# A nanobody against the aromatic and acidic face of a DUF3783 protein

This site on a DUF3783 domain-containing protein from Robinsoniella poses a problem of mixed chemistry. A loop displays phenylalanine and tryptophan rings, while the neighbouring helix mingles leucines with glutamates. A binder has to cover nonpolar surface without stranding the charges beside it.

Target sequence: MKSSTCVLLYGLKDTPKGEKVKAVLKKMGIEAKDIPLEEYYQPIGLLAGIPGFQKEERKYTGGGFPDEMMVMHLNSSQVDALLARFRQEGVERIDLKAIITEFNRSWNSLQLYLELHKEHETMTRRNP

Starting nanobody: QVQLQESGGGLVQAGGSLRLSCAVSGSVSRIKGTGWYRQAPGKQREFVASITSSGIINYRDSVKGRFTISRDNAKNTVYLQMNSLKPEDTAVYYCNAIRSLFRRDTGGNYYWGQGTQVTVSS

A model of the two together, with the target as the first chain:
Amino acid sequence: MKSSTCVLLYGLKDTPKGEKVKAVLKKMGIEAKDIPLEEYYQPIGLLAGIPGFQKEERKYTGGGFPDEMMVMHLNSSQVDALLARFRQEGVERIDLKAIITEFNRSWNSLQLYLELHKEHETMTRRNP
Amino acid sequence: QVQLQESGGGLVQAGGSLRLSCAVSGSVSRIKGTGWYRQAPGKQREFVASITSSGIINYRDSVKGRFTISRDNAKNTVYLQMNSLKPEDTAVYYCNAIRSLFRRDTGGNYYWGQGTQVTVSS
Repeated sequence: MKSSTCVLLYGLKDTPKGEKVKAVLKKMGIEAKDIPLEEYYQPIGLLAGIPGFQKEERKYTGGGFPDEMMVMHLNSSQVDALLARFRQEGVERIDLKAIITEFNRSWNSLQLYLELHKEHETMTRRNP
Repeated sequence: QVQLQESGGGLVQAGGSLRLSCAVSGSVSRIKGTGWYRQAPGKQREFVASITSSGIINYRDSVKGRFTISRDNAKNTVYLQMNSLKPEDTAVYYCNAIRSLFRRDTGGNYYWGQGTQVTVSS
């Protein structure tokens, strides 16, 4: 049976950190996708291979995000295992991480980045 | 700690309109998004519309142009204006809210209302 697991990567293509991330994902049998800028308008569920989404015809022509982002189509135990493996392998922290949920899978990457960045800043202020 | 109460369902003829309301109470400052889902008899629950705390709106393609989601922050209420209703829109409509997009879904809570019946007759 094909694995339904997938991790979407932003701002990591052609970087040493991105190569370490993809190496870990490969060892764990998790598909990794570096998302190109022109696909940022696509629903993240479509990018992760979840059926039932229509392709957005517009192509994004703006710039990338100023932050790395990792979007995971994984269950909770798989996320925990992945993050533990990153620590074991010395992969540097990626601050903006999200799971794909029933609620957010119809959002595009721009919408997800905005919400995730805002929530991350709120969490940083609460944990002085 | 978050309670959701839907209202505004009912029976309407095809081509008619209904406005659903979702009153949100409790720890509302932590809500990052509110949405509407529906479930017809014998079918899986499906996404209809969502609005985030920053105002990002998404619709299921089949309702685009007919349904409008909106939010009144003063009343902590999310609305779904449903116009040009079709028999295919008949379902129980559920409001939901989520608190987190972060990596730990044990910290991400989903809250669901009890649902309100919408029936569209031909």

None of these nanobodies has been made or assayed, and all structures and outcomes are computed. Numbering is sequential along each chain rather than by an antibody scheme, and substitutions always refer to the binder.

At the outset, CDR2 lies against target Trp107 and Glu115, while CDR3 spans target Phe103, Trp107 and the helix as far as Glu119. Each mutant is built from, and compared with, the current lead, the best design so far.

## The CDR3 loop and its neighbours

Gly33→Phe + Thr34→Ile + Leu101→Tyr + Phe102→Leu ranks far worse than the start. No reliable pose emerges. Originally, the two CDR1 residues graze target Phe103, binder Leu101 rests on target Trp107 and Glu115, and binder Phe102 meets target Leu116 and Glu119. Crowding or lost packing could be responsible, but the substitutions cannot be separated.

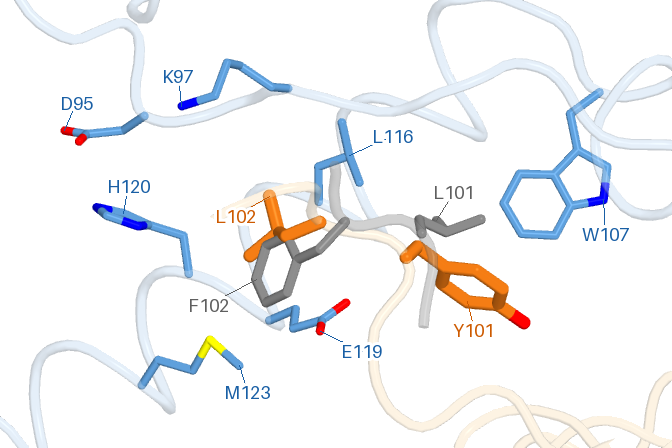
Phe102→Leu and Leu101→Tyr near target Trp107, Leu116 and Glu119, with old side chains gray, new ones orange and target residues blue. Here and below, any dashes link polar atoms that lie close in one sampled model; the text counts only contacts that most of the models share.

Ile98→Val + Arg104→Glu brings a large predicted gain. Valine packs against target Phe103 as isoleucine did. The arginine had no stable partner, whereas glutamate lies against target Asn75 and Ile99 and hydrogen-bonds to Ser76, including its backbone. A carboxylate suits such hydrogen-bond donors, making it the likelier contributor, although neither substitution is tried alone. Both enter the current lead.

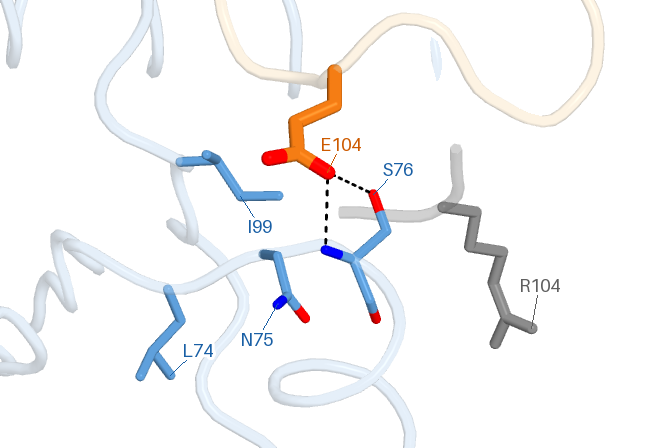
Arg104→Glu beside target Asn75, Ser76 and Ile99, with the old binder laid onto the new pose.

Arg99→Ser leaves the ranking essentially unchanged. Arginine only brushes target Glu119, and serine makes no lasting contact, so this side chain seems to contribute little. Contacts elsewhere are traded without net effect, and the lead keeps arginine.

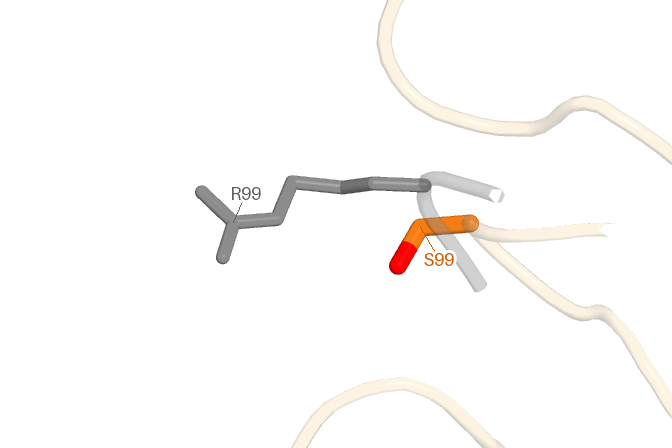
Arg99→Ser, with no target residue close enough to be drawn.

## The surface around target Trp107 and Glu115

Asn58→Ser ranks better and is carried forward. Asparagine hydrogen-bonds to target Ser106 and the Phe103 backbone; serine initially retains only the Ser106 bond. Meanwhile, binder Thr52 gains packing on target Trp107, and binder Ile56 on target Glu115. The shorter side chain may let CDR2 settle closer.

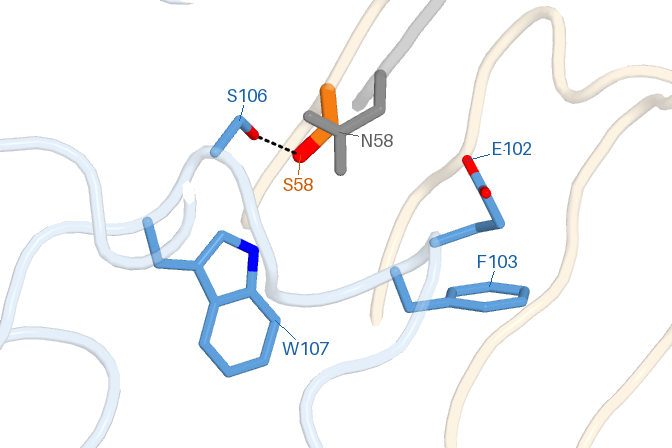
Asn58→Ser beside target Phe103, Ser106 and Trp107.

With Gly33→Leu + Ser54→Asn + Leu101→Ile + Phe102→Leu, the predicted loss is large. The complex cannot be modelled with confidence. In the lead, binder Gly33 skims target Phe103, binder Ser54 bonds to target Glu115, and both CDR3 residues press on target Trp107. Reshaping so much of the interface at once leaves the cause open.

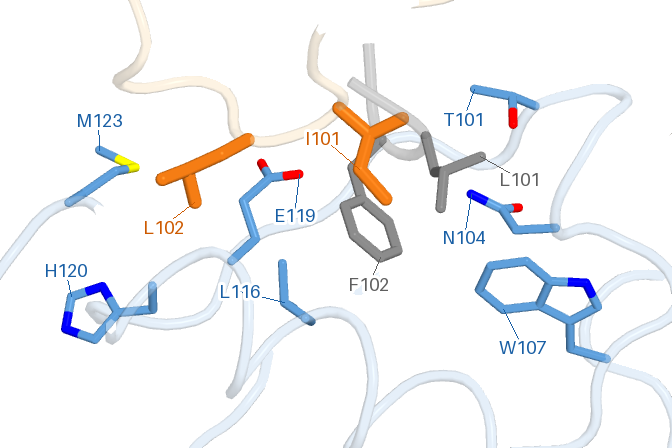
Phe102→Leu and Leu101→Ile near target Trp107, Leu116 and Glu119, with the mutant laid onto the earlier pose.

Arg30→Ile + Lys32→Arg + Ile56→Leu + Gly107→Glu is expected to enhance affinity. Binder positions 30 and 32 previously had no steady partners. Isoleucine now packs on target Arg126, removing a positive charge that lay near it in the starting design. Binder Arg32 forms salt bridges with target Glu115 and Glu119 and bonds to the Glu115 backbone, plausibly because its broad guanidinium group spans acids that lysine did not engage.

Binder Leu56 adds target Gln111 to the existing Trp107 and Glu115 contacts, while binder Glu107, like the glycine, has no stable partner. Credit belongs to the set, and all four join the lead.

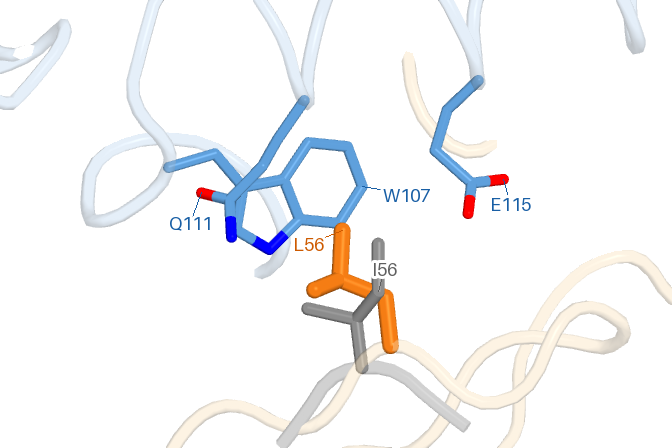
Ile56→Leu against target Trp107, Gln111 and Glu115.

Val98→Arg + Phe102→Ile scores far below the current lead. Arginine still touches target Phe103, but puts a charge against a nonpolar ring. Binder Phe102 fills a pocket lined by target Ala98, Asn104, Trp107, Leu112, Glu115, Leu116 and Glu119. Isoleucine keeps the backbone bond to target Ile99 but reaches only Ala98, Leu116 and Glu119, suggesting an underfilled pocket. Binder Glu104 also loses a bond to target Ser76.

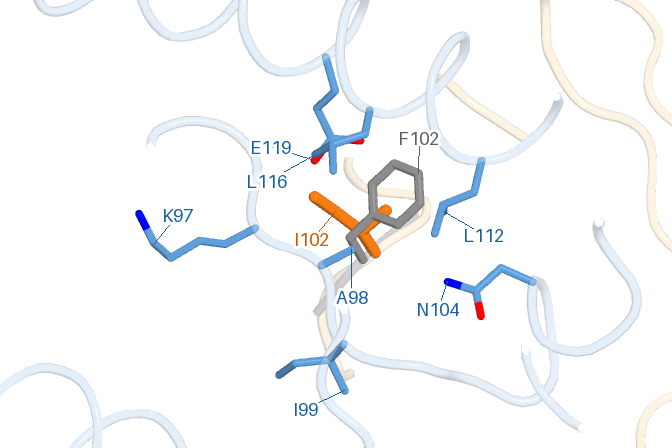
Phe102→Ile among target Ala98, Ile99, Leu112, Leu116 and Glu119.

A large predicted loss follows Arg32→Tyr + Ser58→Trp. No dependable pose is found. Tyrosine cannot reproduce arginine's salt bridges to target Glu115 and Glu119. Tryptophan is probably too bulky where serine, in the current lead, bonds to target Ser106, Trp107 and the Phe103 backbone. Either substitution might suffice.

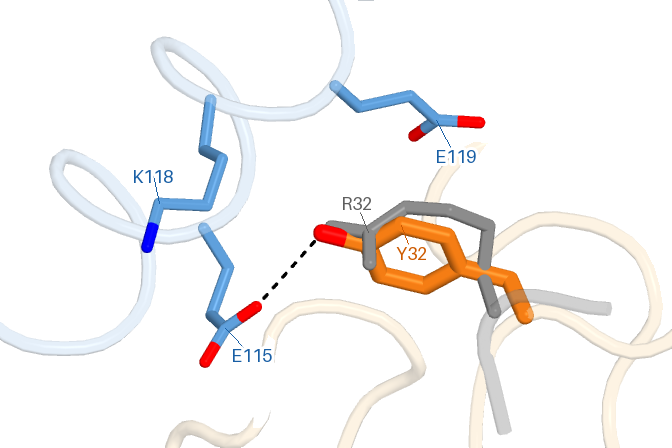
Arg32→Tyr near target Glu115, Lys118 and Glu119.

## The rim around target Phe103

Gly35→Lys + Asn96→Leu ranks worse. Where glycine scarcely met the target, lysine packs on target Phe103 and bonds to Ser106 and the Glu102 and Phe103 backbones. Leucine, however, only grazes the Phe103 ring that asparagine packed against. Binder Phe47, Ser50 and Ser58 also lose contacts with this loop, so the new interactions may come at the price of displacing older ones.

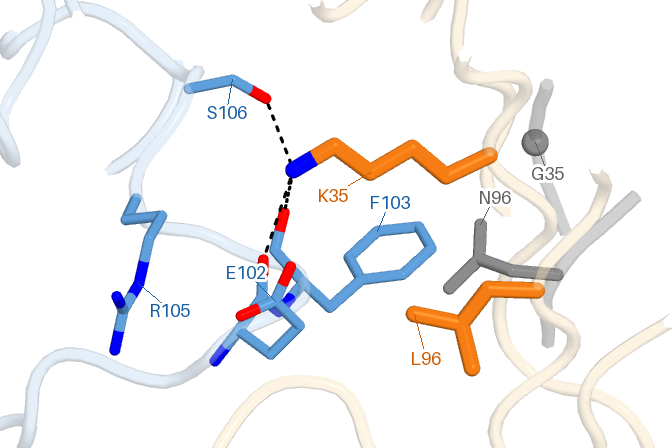
Gly35→Lys and Asn96→Leu by target Glu102, Phe103 and Ser106, with the old binder laid onto the new pose.

Ser50→Tyr + Ser54→Thr + Leu56→Ser + Tyr110→Ile is expected to reduce affinity sharply. Binder Tyr50 still packs on target Phe103, and binder Thr54 keeps the bond to target Glu115 while adding packing. Binder Ser56 exchanges leucine's packing on target Gln111 and Glu115 for hydrogen bonds. Binder position 110 loses its faint contacts, and binder Asn96 leaves target Phe103. Reduced nonpolar cover may matter, but the contacts do not clearly explain so large a drop.

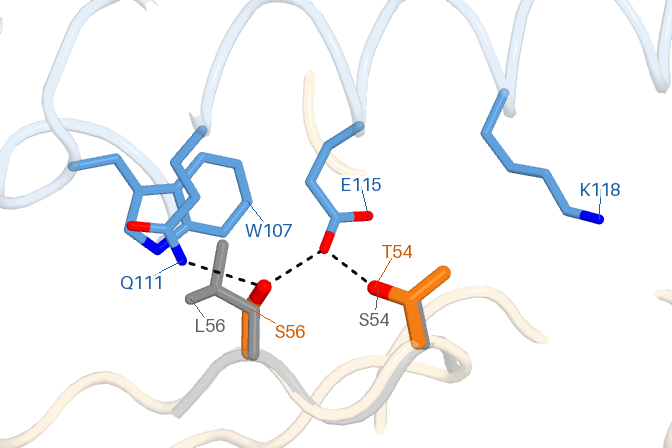
Leu56→Ser and Ser54→Thr near target Trp107, Gln111 and Glu115.

## The pocket between loop and helix

Phe102→Tyr ranks far worse than the current lead. The ring retains nearly all its partners, losing target Asn104, and the side chain's new hydroxyl allows bonds to the target's Glu115 and Leu116 backbone. The contacts alone do not account for the result. Possibly the pocket is already full with phenylalanine, and burying a hydroxyl costs more than those bonds return.

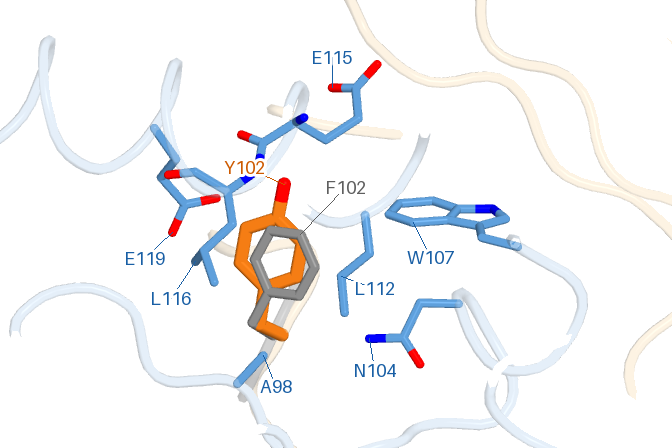
Phe102→Tyr among target Ala98, Trp107, Leu112, Glu115 and Leu116.

For Leu101→Ile, the outcome is a predicted loss. Both isomers pack on target Phe103, Trp107 and Glu115 and make backbone bonds to target Thr101 and Asn104. Isoleucine loses the backbone bond to target Glu119, however, and binder Glu104 slips off target Ile99. Branching next to the backbone may disturb the shape of CDR3.

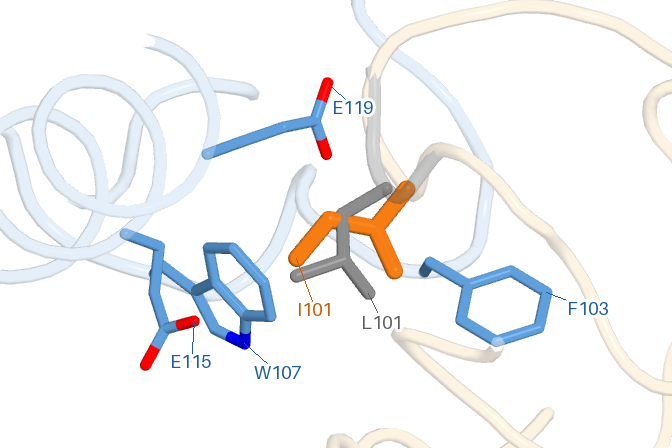
Leu101→Ile against target Phe103, Trp107, Glu115 and Glu119.

Thr52→Met + Ser54→Val + Leu101→His + Phe102→Ser scores far below the lead. Its placement on the target is uncertain. The CDR2 substitutions remove hydroxyls that bond to target Glu115, while those in CDR3 put polar groups where nonpolar ones covered target Trp107. Both kinds of chemical match are probably spoiled.

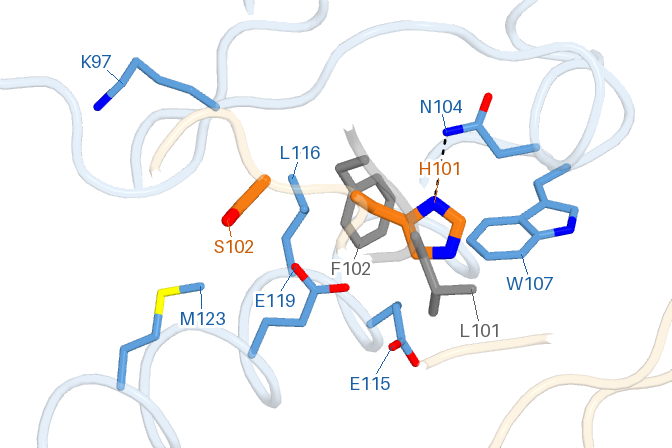
Leu101→His and Phe102→Ser near target Trp107, Glu115, Leu116 and Glu119.

## The CDR1 edge and the length of CDR3

Ser29→Tyr + Thr34→Ser + Glu104→Tyr + Tyr110→Asn is expected to reduce affinity. Binder position 29 keeps its backbone bond to target Arg126, position 34 stays marginal, and position 110 loses its light contacts. Binder Tyr104 packs more widely than glutamate, reaching target Val79, but bonds to the target's Leu74 and Asn75 backbone instead of Ser76. Binder Arg32 also approaches the like charge of target Lys118. The lost Ser76 bonds and this repulsion could both contribute.

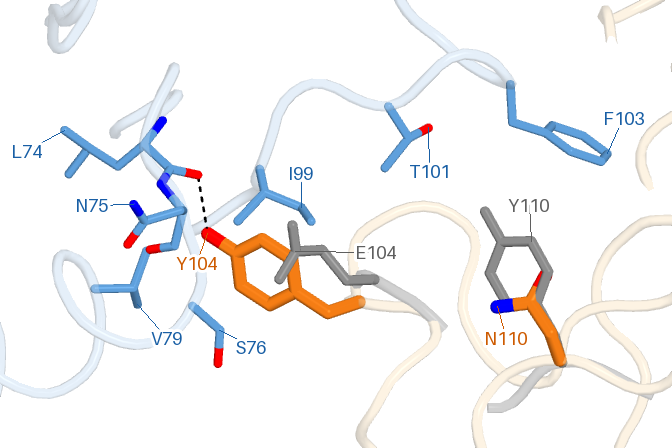
Glu104→Tyr and Tyr110→Asn, with target Asn75, Ser76, Val79, Ile99 and Thr101.

Ser100→Lys ranks worse. Serine hydrogen-bonds to target Glu119, whereas lysine finds no steady partner despite its complementary charge. Binder Leu101 also loses its backbone bond to target Thr101. A short donor apparently suits the distance better than a long, flexible one.

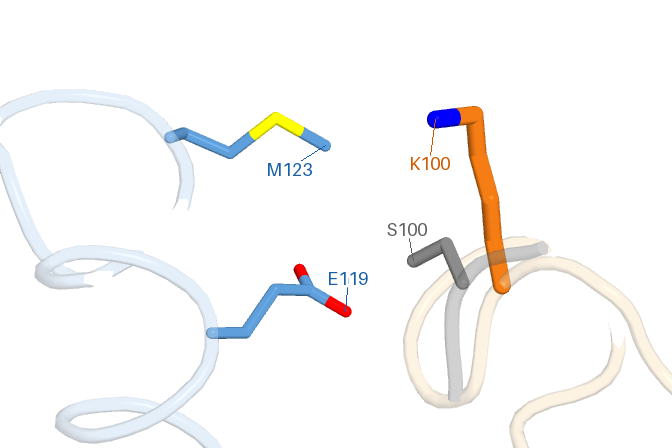
Ser100→Lys near target Glu119 and Met123.

Ser29→Gly + Ile30→His + Leu101→Arg + Arg103→Ser gives a large predicted loss. No convincing complex results. In the lead, the two CDR1 residues contact target Arg126, and binder Arg103 only skims target Thr101. Placing a charge where leucine lay between target Phe103 and Trp107 is a plausible cause, though it is not isolated.

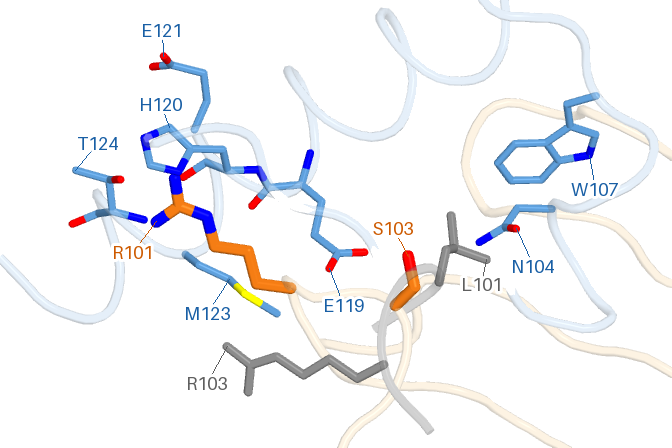
Leu101→Arg and Arg103→Ser near target Asn104, Trp107 and Glu119, with the mutant laid onto the earlier pose.

Ile30→His + Leu56→Phe + Asn96→Leu + Glu104→Arg falls far below the lead in the ranking. Histidine maintains packing on target Arg126 and adds a hydrogen bond, and binder Leu96 stays on target Phe103. Binder Phe56 loses target Glu115. Binder Arg104 touches only target Ile99, giving up Asn75 and Ser76, which supports the inference that glutamate fits this polar patch better.

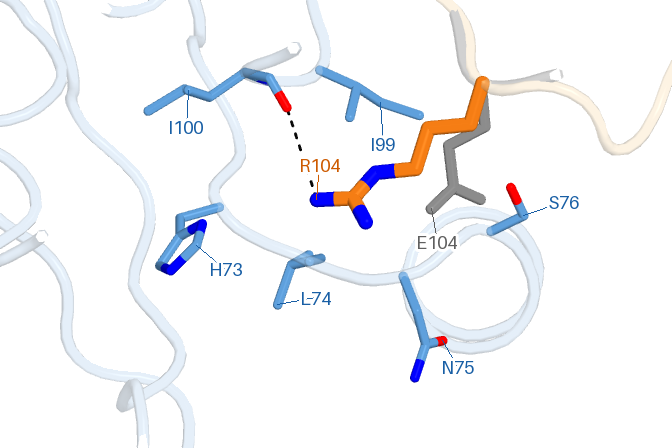
Glu104→Arg beside target Asn75, Ser76 and Ile99.

Phe102→Asp is expected to reduce affinity greatly. Aspartate only grazes the pocket that the ring filled, and the backbone bond to target Ile99 disappears. Neighbouring binder Leu101 loses its bonds to target Thr101 and Asn104. A short acid is presumably ill suited to a hydrophobic cavity edged by glutamates.

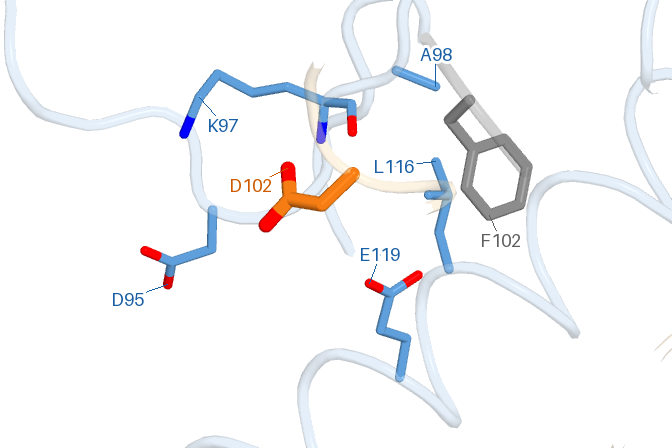
Phe102→Asp near target Ala98, Leu116 and Glu119, with the old binder laid onto the new pose.

## What the site asks of a binder

The best design overall carries Arg30→Ile + Lys32→Arg + Ile56→Leu + Asn58→Ser + Ile98→Val + Arg104→Glu + Gly107→Glu. It ranks far better than the start, and its interface is predicted with confidence.

Final nanobody: QVQLQESGGGLVQAGGSLRLSCAVSGSVSIIRGTGWYRQAPGKQREFVASITSSGLISYRDSVKGRFTISRDNAKNTVYLQMNSLKPEDTAVYYCNAVRSLFREDTEGNYYWGQGTQVTVSS

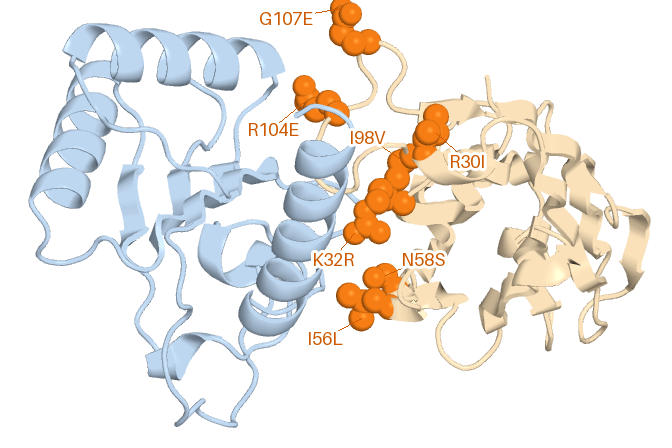
The final complex, with the target pale blue, the binder pale orange and side chains that differ from the start as orange spheres.

The predictions favor a nonpolar centre, with binder Phe102 in the pocket by target Trp107, Leu112 and Leu116, and binder Leu101 across target Phe103 and Trp107. Around it, they favor short polar side chains: binder Thr52 and Ser54 for target Glu115, binder Ser100 for target Glu119, and binder Ser58 for the Ser106 loop.

On evidence from combined substitutions, they also favor binder Arg32 across the target's helix glutamates and binder Glu104 at target Ser76. Aliphatic binder residues at 30, 56 and 98 cover target Arg126, Trp107 and Phe103, respectively.

They disfavor a hydroxyl or an acid at binder position 102, branching near the backbone at 101, lysine at 100 and, less certainly, added bulk around target Phe103. An extra hydrogen bond appears worthwhile here only if the existing fit survives it.